Editing a minibinder against CutA

The target was CutA, a divalent-cation tolerance protein from Enterobacterales.

Target sequence: MIRKNQITTKQGIVIIICSVPDDERHTGIKIAKHLLNNKFAACVTILPNAISLYNWQDKLQQTNEIQLLIKTHVSLQQTIFEQIKTYHSYHIPELLSIAVTDIEHEYLLWILSSLVKLT

The site included a helical stretch from His105 to Leu115, the tail from Val116 to Thr119, a patch from His73 to Leu76 and a loop around Gln11. The binder was a 72-residue minibinder that met it with two helices.

Starting design: HHHHHRSKKAKRRAKNKSKARTANREIREVERQIARLEAKGSPESRERIENLREQLESFRQVRQVYLEKIAQ

Predicted complex (target, then binder):
Amino acid sequence: MIRKNQITTKQGIVIIICSVPDDERHTGIKIAKHLLNNKFAACVTILPNAISLYNWQDKLQQTNEIQLLIKTHVSLQQTIFEQIKTYHSYHIPELLSIAVTDIEHEYLLWILSSLVKLT
Amino acid sequence: HHHHHRSKKAKRRAKNKSKARTANREIREVERQIARLEAKGSPESRERIENLREQLESFRQVRQVYLEKIAQ
Repeated sequence: MIRKNQITTKQGIVIIICSVPDDERHTGIKIAKHLLNNKFAACVTILPNAISLYNWQDKLQQTNEIQLLIKTHVSLQQTIFEQIKTYHSYHIPELLSIAVTDIEHEYLLWILSSLVKLT
Repeated sequence: HHHHHRSKKAKRRAKNKSKARTANREIREVERQIARLEAKGSPESRERIENLREQLESFRQVRQVYLEKIAQ
């Protein structure tokens, strides 16, 4: 079986990008707090007022969203995906992972030490 | 005179030793949890052990960085 090519992260750190609607229930904040409280993420940055443009059914669409930048370790990636899916959003338009190719070492130690060892 | 230089070198070395000790405590904690899961022998522990081993490798890499800084 031929091993598929994978983008690797040098120290195991990933940023998960999640886009959520900017709604009255504050779904983005709830997700961020949940991930931090369970130590599934070391940090969640919330970026308001994201504008996404894309073609869907041959029509240009434009949506306003909030983006979450979730800083964590690759070993927690699947857990985070599963947790985010439970937050009622029937439409999670974007849920993906970006490998961090290098990271400042004091920040790396802080991230690693902030995360749960038992899941 | 190089008194200020020596004092700054000693402070950097002490900081780097503190960071190496932090990383080493985390390594021991992860190793202990892996040992507990291996002793249980449950099939469902396999994925958890693999995830812990990935974390362990990351901690070992950062410990090595600080050990090298101490040796400088």

All structures and changes in binding came from computation, not experiment. Each mutant was built on the running best, initially the starting design, and compared with it. Edited positions always belong to the binder.

The first mutant changed glutamate 26 to aspartate, valine 30 to arginine, glutamine 55 to tyrosine and valine 65 to glutamine, and was predicted to bind much worse. Glu26 and Val30 had met the target's Lys117, Gln55 had hydrogen-bonded to its Ser75, and Val65 had touched its His105. The mutant could not be placed reliably, and no single edit could be blamed.

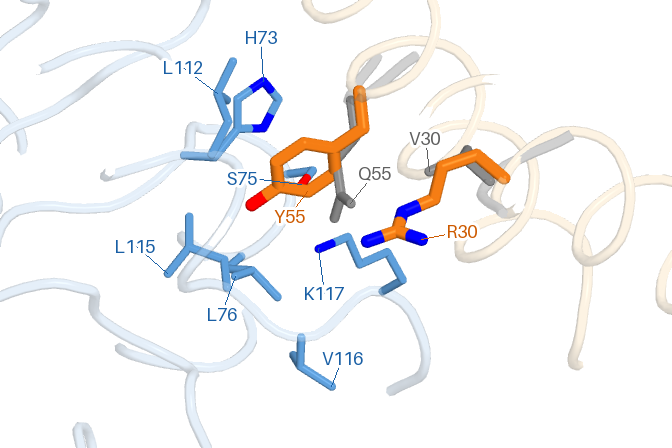
Glutamine 55 to tyrosine and valine 30 to arginine, overlaid on the earlier pose near Ser75 and Lys117, with old side chains gray, new ones orange and target residues blue. Each close-up shows one of several predicted models, with close polar atoms joined by dashes; the text follows the consensus of the predictions, so the two can differ.

Changing lysine 15 to phenylalanine, asparagine 51 to aspartate, glutamate 54 to asparagine and valine 65 to threonine was predicted to be very damaging. Phenylalanine could not keep Lys15's salt bridge to the target's Glu106, but with four edits and no trustworthy pose, the cause stayed open.

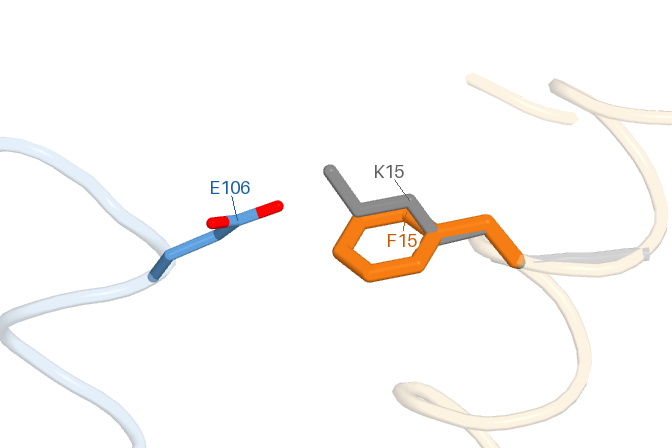
Lysine 15 to phenylalanine, overlaid on the earlier pose beside the target's Glu106.

Another mutant combined lysine 15 to tryptophan, lysine 19 to tyrosine, alanine 23 to serine and arginine 48 to serine. Predicted binding was far worse, and its placement uncertain. Both lysines had contacted the target's Glu106, so losing their positive charges may have contributed.

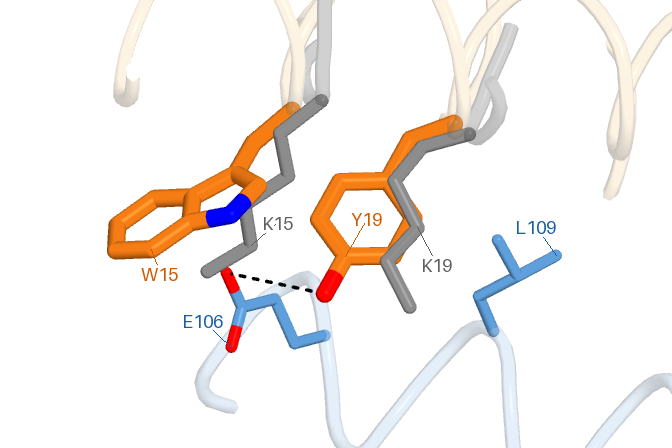
Lysine 19 to tyrosine and lysine 15 to tryptophan, with the target's Glu106 and Leu109.

On its own, tyrosine 66 to glutamate was predicted to be severely damaging. This second-helix tyrosine had hydrogen-bonded to the backbone of the target's Glu106, and no convincing pose remained. Trading an aromatic ring for a negative charge beside an acidic residue probably suited the site poorly.

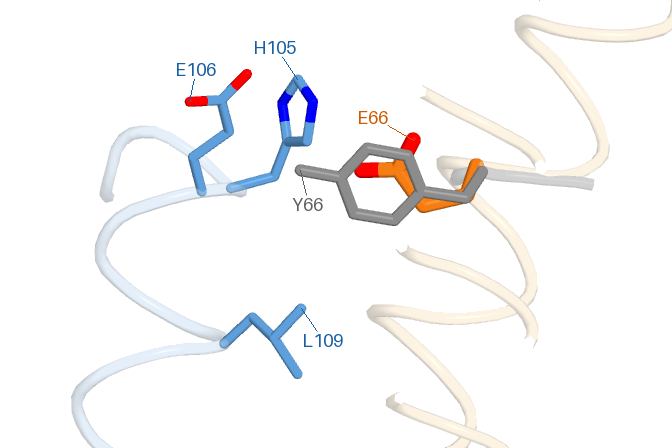
Tyrosine 66 to glutamate, with the target's His105, Glu106 and Leu109.

Glutamate 54 to methionine, also in the second helix, was predicted to bind better. Glutamate had only grazed the target's His73, Val74 and Ser75, whereas methionine rested against Ser75, and the binder's Phe59 gained contact with Ser113. A flexible, uncharged side chain may have settled more easily at this edge. The mutant became the running best.

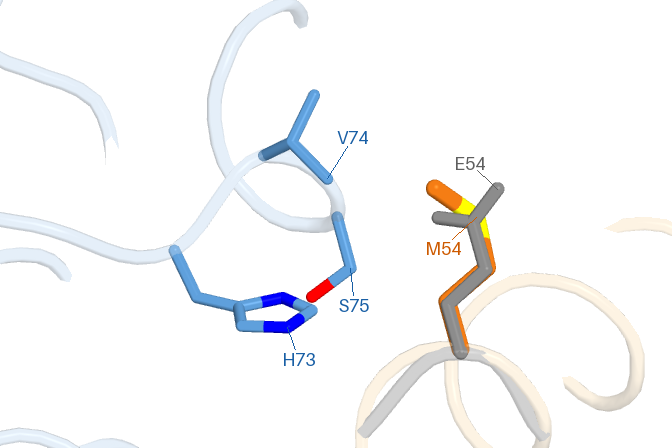
Glutamate 54 to methionine, with the target's His73, Val74 and Ser75.

Tyrosine 66 to phenylalanine was predicted to be advantageous. Removing the hydroxyl ended the hydrogen bond to the target's Glu106 backbone, but the ring lay against both His105 and Glu106. Taken with the glutamate mutant, this suggested that the ring mattered more than the bond. The edit was carried forward.

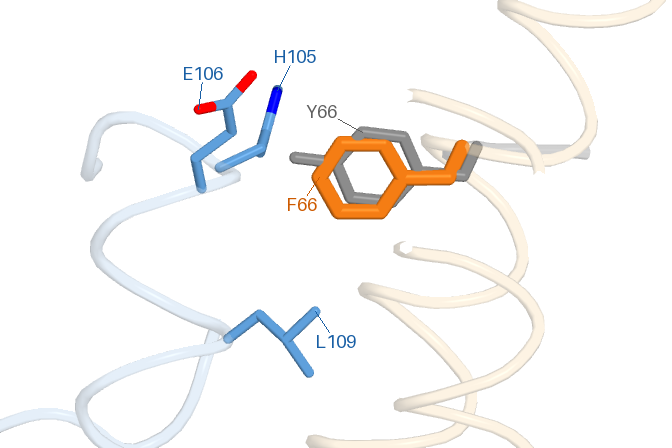
Tyrosine 66 to phenylalanine, with the target's His105, Glu106 and Leu109.

With lysine 19 to asparagine, in the first helix, predicted binding was about the same. Asparagine kept the contact with the target's Leu109 and hydrogen-bonded to Glu106, while the binder's Glu26 lost a hydrogen bond to Ser113. A positive charge seemed unnecessary here, but the running best kept its lysine.

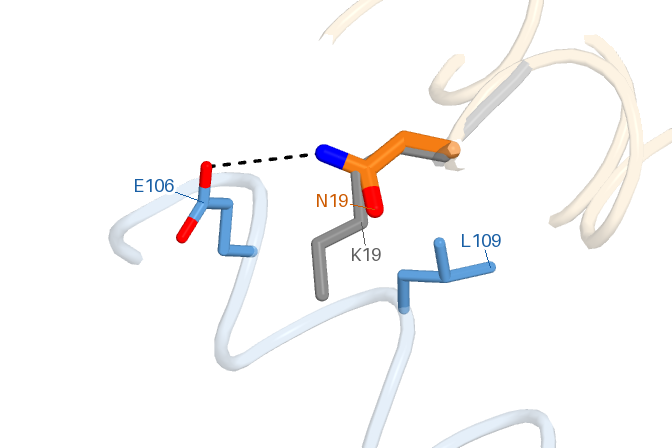
Lysine 19 to asparagine, with the target's Glu106 and Leu109.

Glutamine 55 to isoleucine was predicted to be tolerated. Isoleucine gave up the hydrogen bond to the target's Ser75, stayed against His73 and reached Val116. Other binder residues also gained contact with Val116, while contacts with Leu109, Ser113 and Lys117 were lost. Gains and losses may have cancelled, and the edit was not kept.

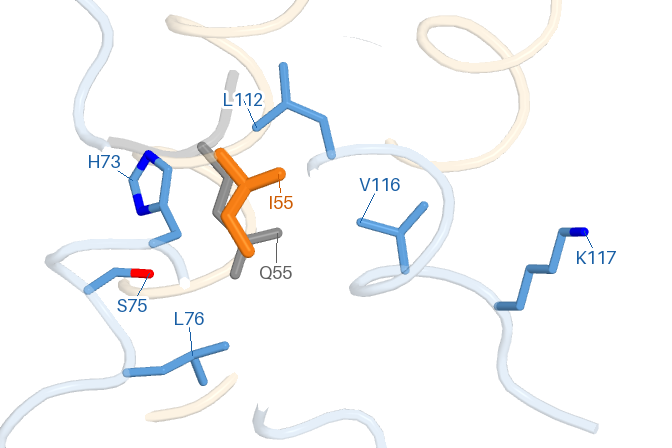
Glutamine 55 to isoleucine, with the target's His73, Ser75 and Val116.

Histidine 3 to serine made no appreciable difference to predicted binding. Neither residue, near the start of the first helix, made lasting contact with the target. The running best stood.

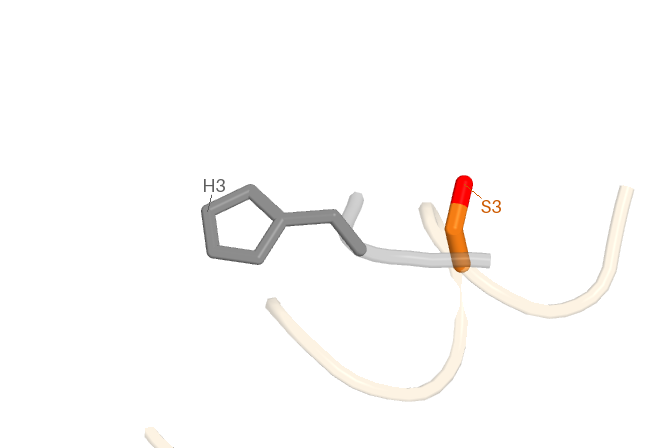
Histidine 3 to serine, with the old binder overlaid on the new pose and no target residue near enough to draw.

A mutant carrying lysine 15 to tyrosine, lysine 19 to arginine, glutamate 29 to aspartate and phenylalanine 66 to leucine was predicted to bind far worse. No dependable pose emerged. It removed both the salt bridge to the target's Glu106 and the ring against His105, either of which could have mattered.

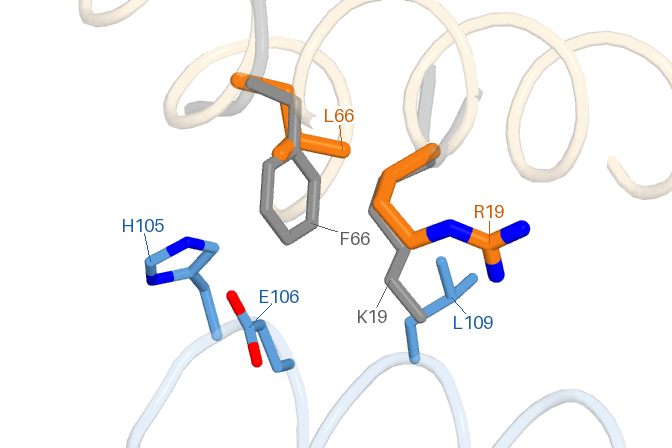
Phenylalanine 66 to leucine and lysine 19 to arginine, with the target's His105, Glu106 and Leu109.

Valine 65 to threonine, made alone, was predicted to be neutral and was not kept. The similarly shaped threonine still touched the target's His105, which the binder's Lys69 now reached too. This edit was therefore unlikely to explain the second mutant's large predicted loss by itself.

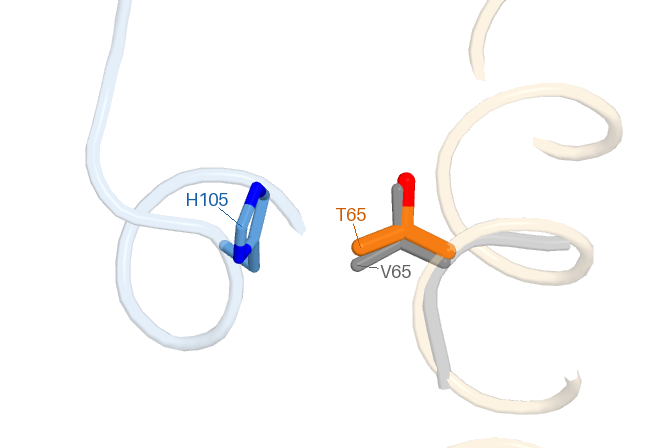
Valine 65 to threonine, beside the target's His105.

Pairing glutamine 33 to phenylalanine with valine 65 to isoleucine gave better predicted binding. In the first helix, phenylalanine exchanged a hydrogen bond to the target's Leu118 backbone for ring contact with Lys117 and Leu118, while isoleucine stayed against His105. The binder's Glu29 gained a salt bridge to Lys117 and its Lys69 a hydrogen bond to His105, although contacts with His73 and Leu109 were lost. Larger nonpolar side chains may have covered the site better, but neither edit could be credited alone. Both entered the running best.

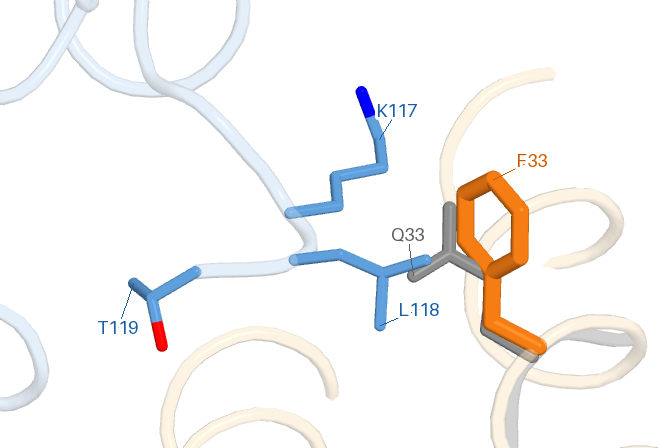
Glutamine 33 to phenylalanine, with the target's Lys117, Leu118 and Thr119.

In this background, glutamine 55 to isoleucine was predicted to be very damaging. Gln55 had by now been hydrogen-bonding to the target's Val116 backbone as well as Ser75. Isoleucine could make neither bond, and the mutant had no reliable placement. Since the same edit had been tolerated earlier, its effect apparently depended on the surrounding residues.

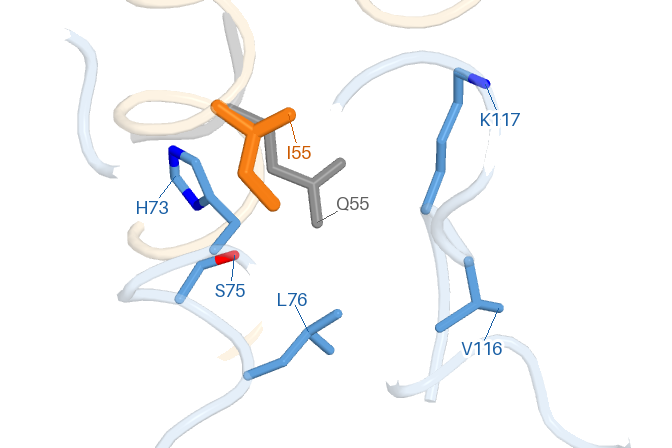
Glutamine 55 to isoleucine, overlaid on the earlier pose near the target's His73, Ser75 and Val116.

Arginine 48 to valine with glutamine 55 to threonine was predicted to bind much worse, leaving the pose uncertain. Arg48 had only brushed the target's Leu118 and Thr119. Threonine may have been too short to keep glutamine's hydrogen bonds, though the two edits were not separated.

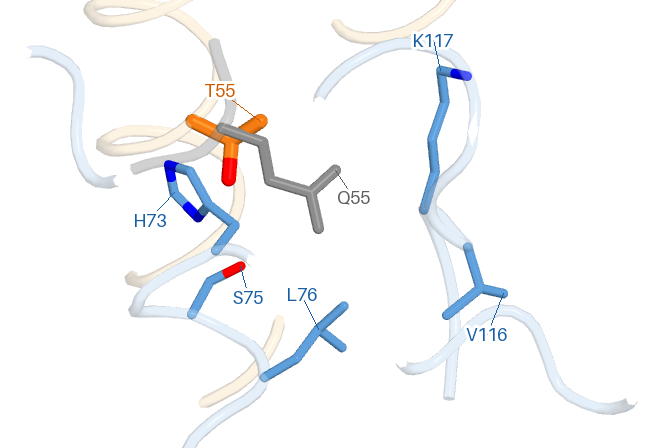
Glutamine 55 to threonine, overlaid on the earlier pose near the target's His73, Ser75 and Val116.

Valine 30 to threonine left predicted binding essentially unchanged. Both side chains lay against the target's Lys117, so the added hydroxyl appeared to matter little. Valine was retained.

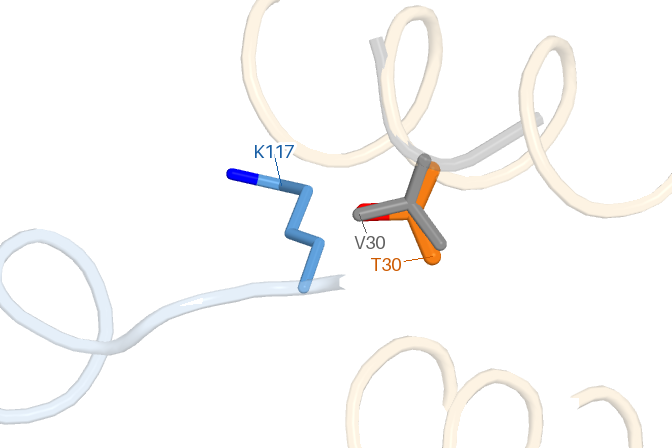
Valine 30 to threonine, beside the target's Lys117.

Together, glutamate 26 to methionine, glutamate 47 to lysine, glutamine 55 to isoleucine and glutamate 57 to leucine were predicted to be advantageous. Methionine lost Glu26's salt bridge to the target's Lys117 and hydrogen bond to Ser113, and the binder's Glu29 and Val30 also left Lys117. Isoleucine leaned against His73, while positions 47 and 57 made no persistent target contact before or after. Elsewhere, the binder's Phe59 gained contact with Leu109 and Val116, and its Arg48 hydrogen-bonded to the Lys117 backbone. This rearrangement may have compensated for the lost polar bonds, but the contacts did not show which edit accommodated isoleucine. All four were kept.

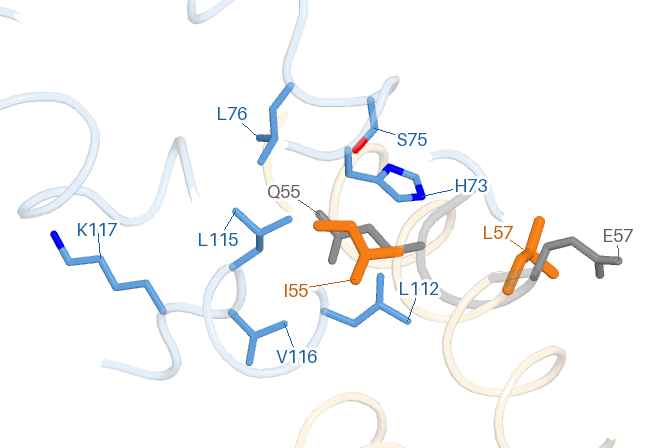
Glutamine 55 to isoleucine and glutamate 57 to leucine, with the target's His73, Ser75, Val116 and Lys117.

That mutant was the best overall, with a confidently modelled interface and far better predicted binding than the start. It carried Met26, Phe33, Lys47, Met54, Ile55, Leu57, Ile65 and Phe66.

Final design: HHHHHRSKKAKRRAKNKSKARTANRMIREVERFIARLEAKGSPESRKRIENLRMILLSFRQVRQIFLEKIAQ

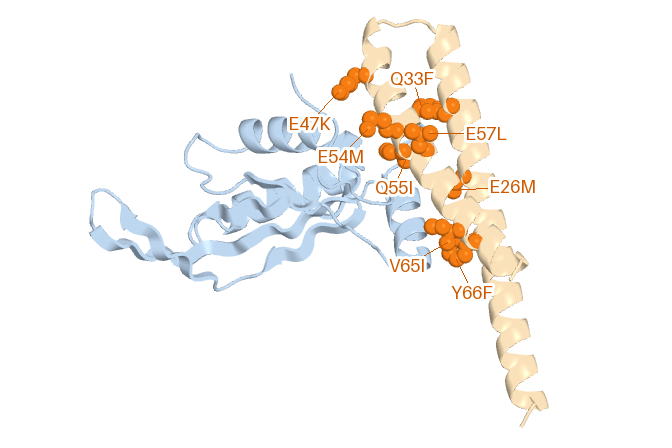
The final complex, with the target pale blue, the binder pale orange and side chains that differ from the start as orange spheres.

For this target, the predictions favored a nonpolar face along the binder's second helix. The unedited Phe59 and Val62 covered the target's helix around Leu108, Leu109 and Leu112. Phenylalanine at 66 suited His105 and Glu106, and methionine at 54 suited Ser75. A β-branched side chain at 65 and a ring at 33, against the target's tail, also featured in the best design.

Around that face, the favored design kept polar anchors: Lys15 to the target's Glu106, Ser58 to His73 and the Gln11 backbone, Arg48 to the tail's backbone, and Lys69 to His105. Their individual worth was not isolated, whereas salt bridges to Lys117 appeared dispensable. The predictions argued against glutamate at 66 and suggested caution over aromatic residues at 15, which appeared only in combined mutants predicted to bind much worse. At 55, they favored keeping glutamine unless isoleucine came with the accompanying edits at 26, 47 and 57.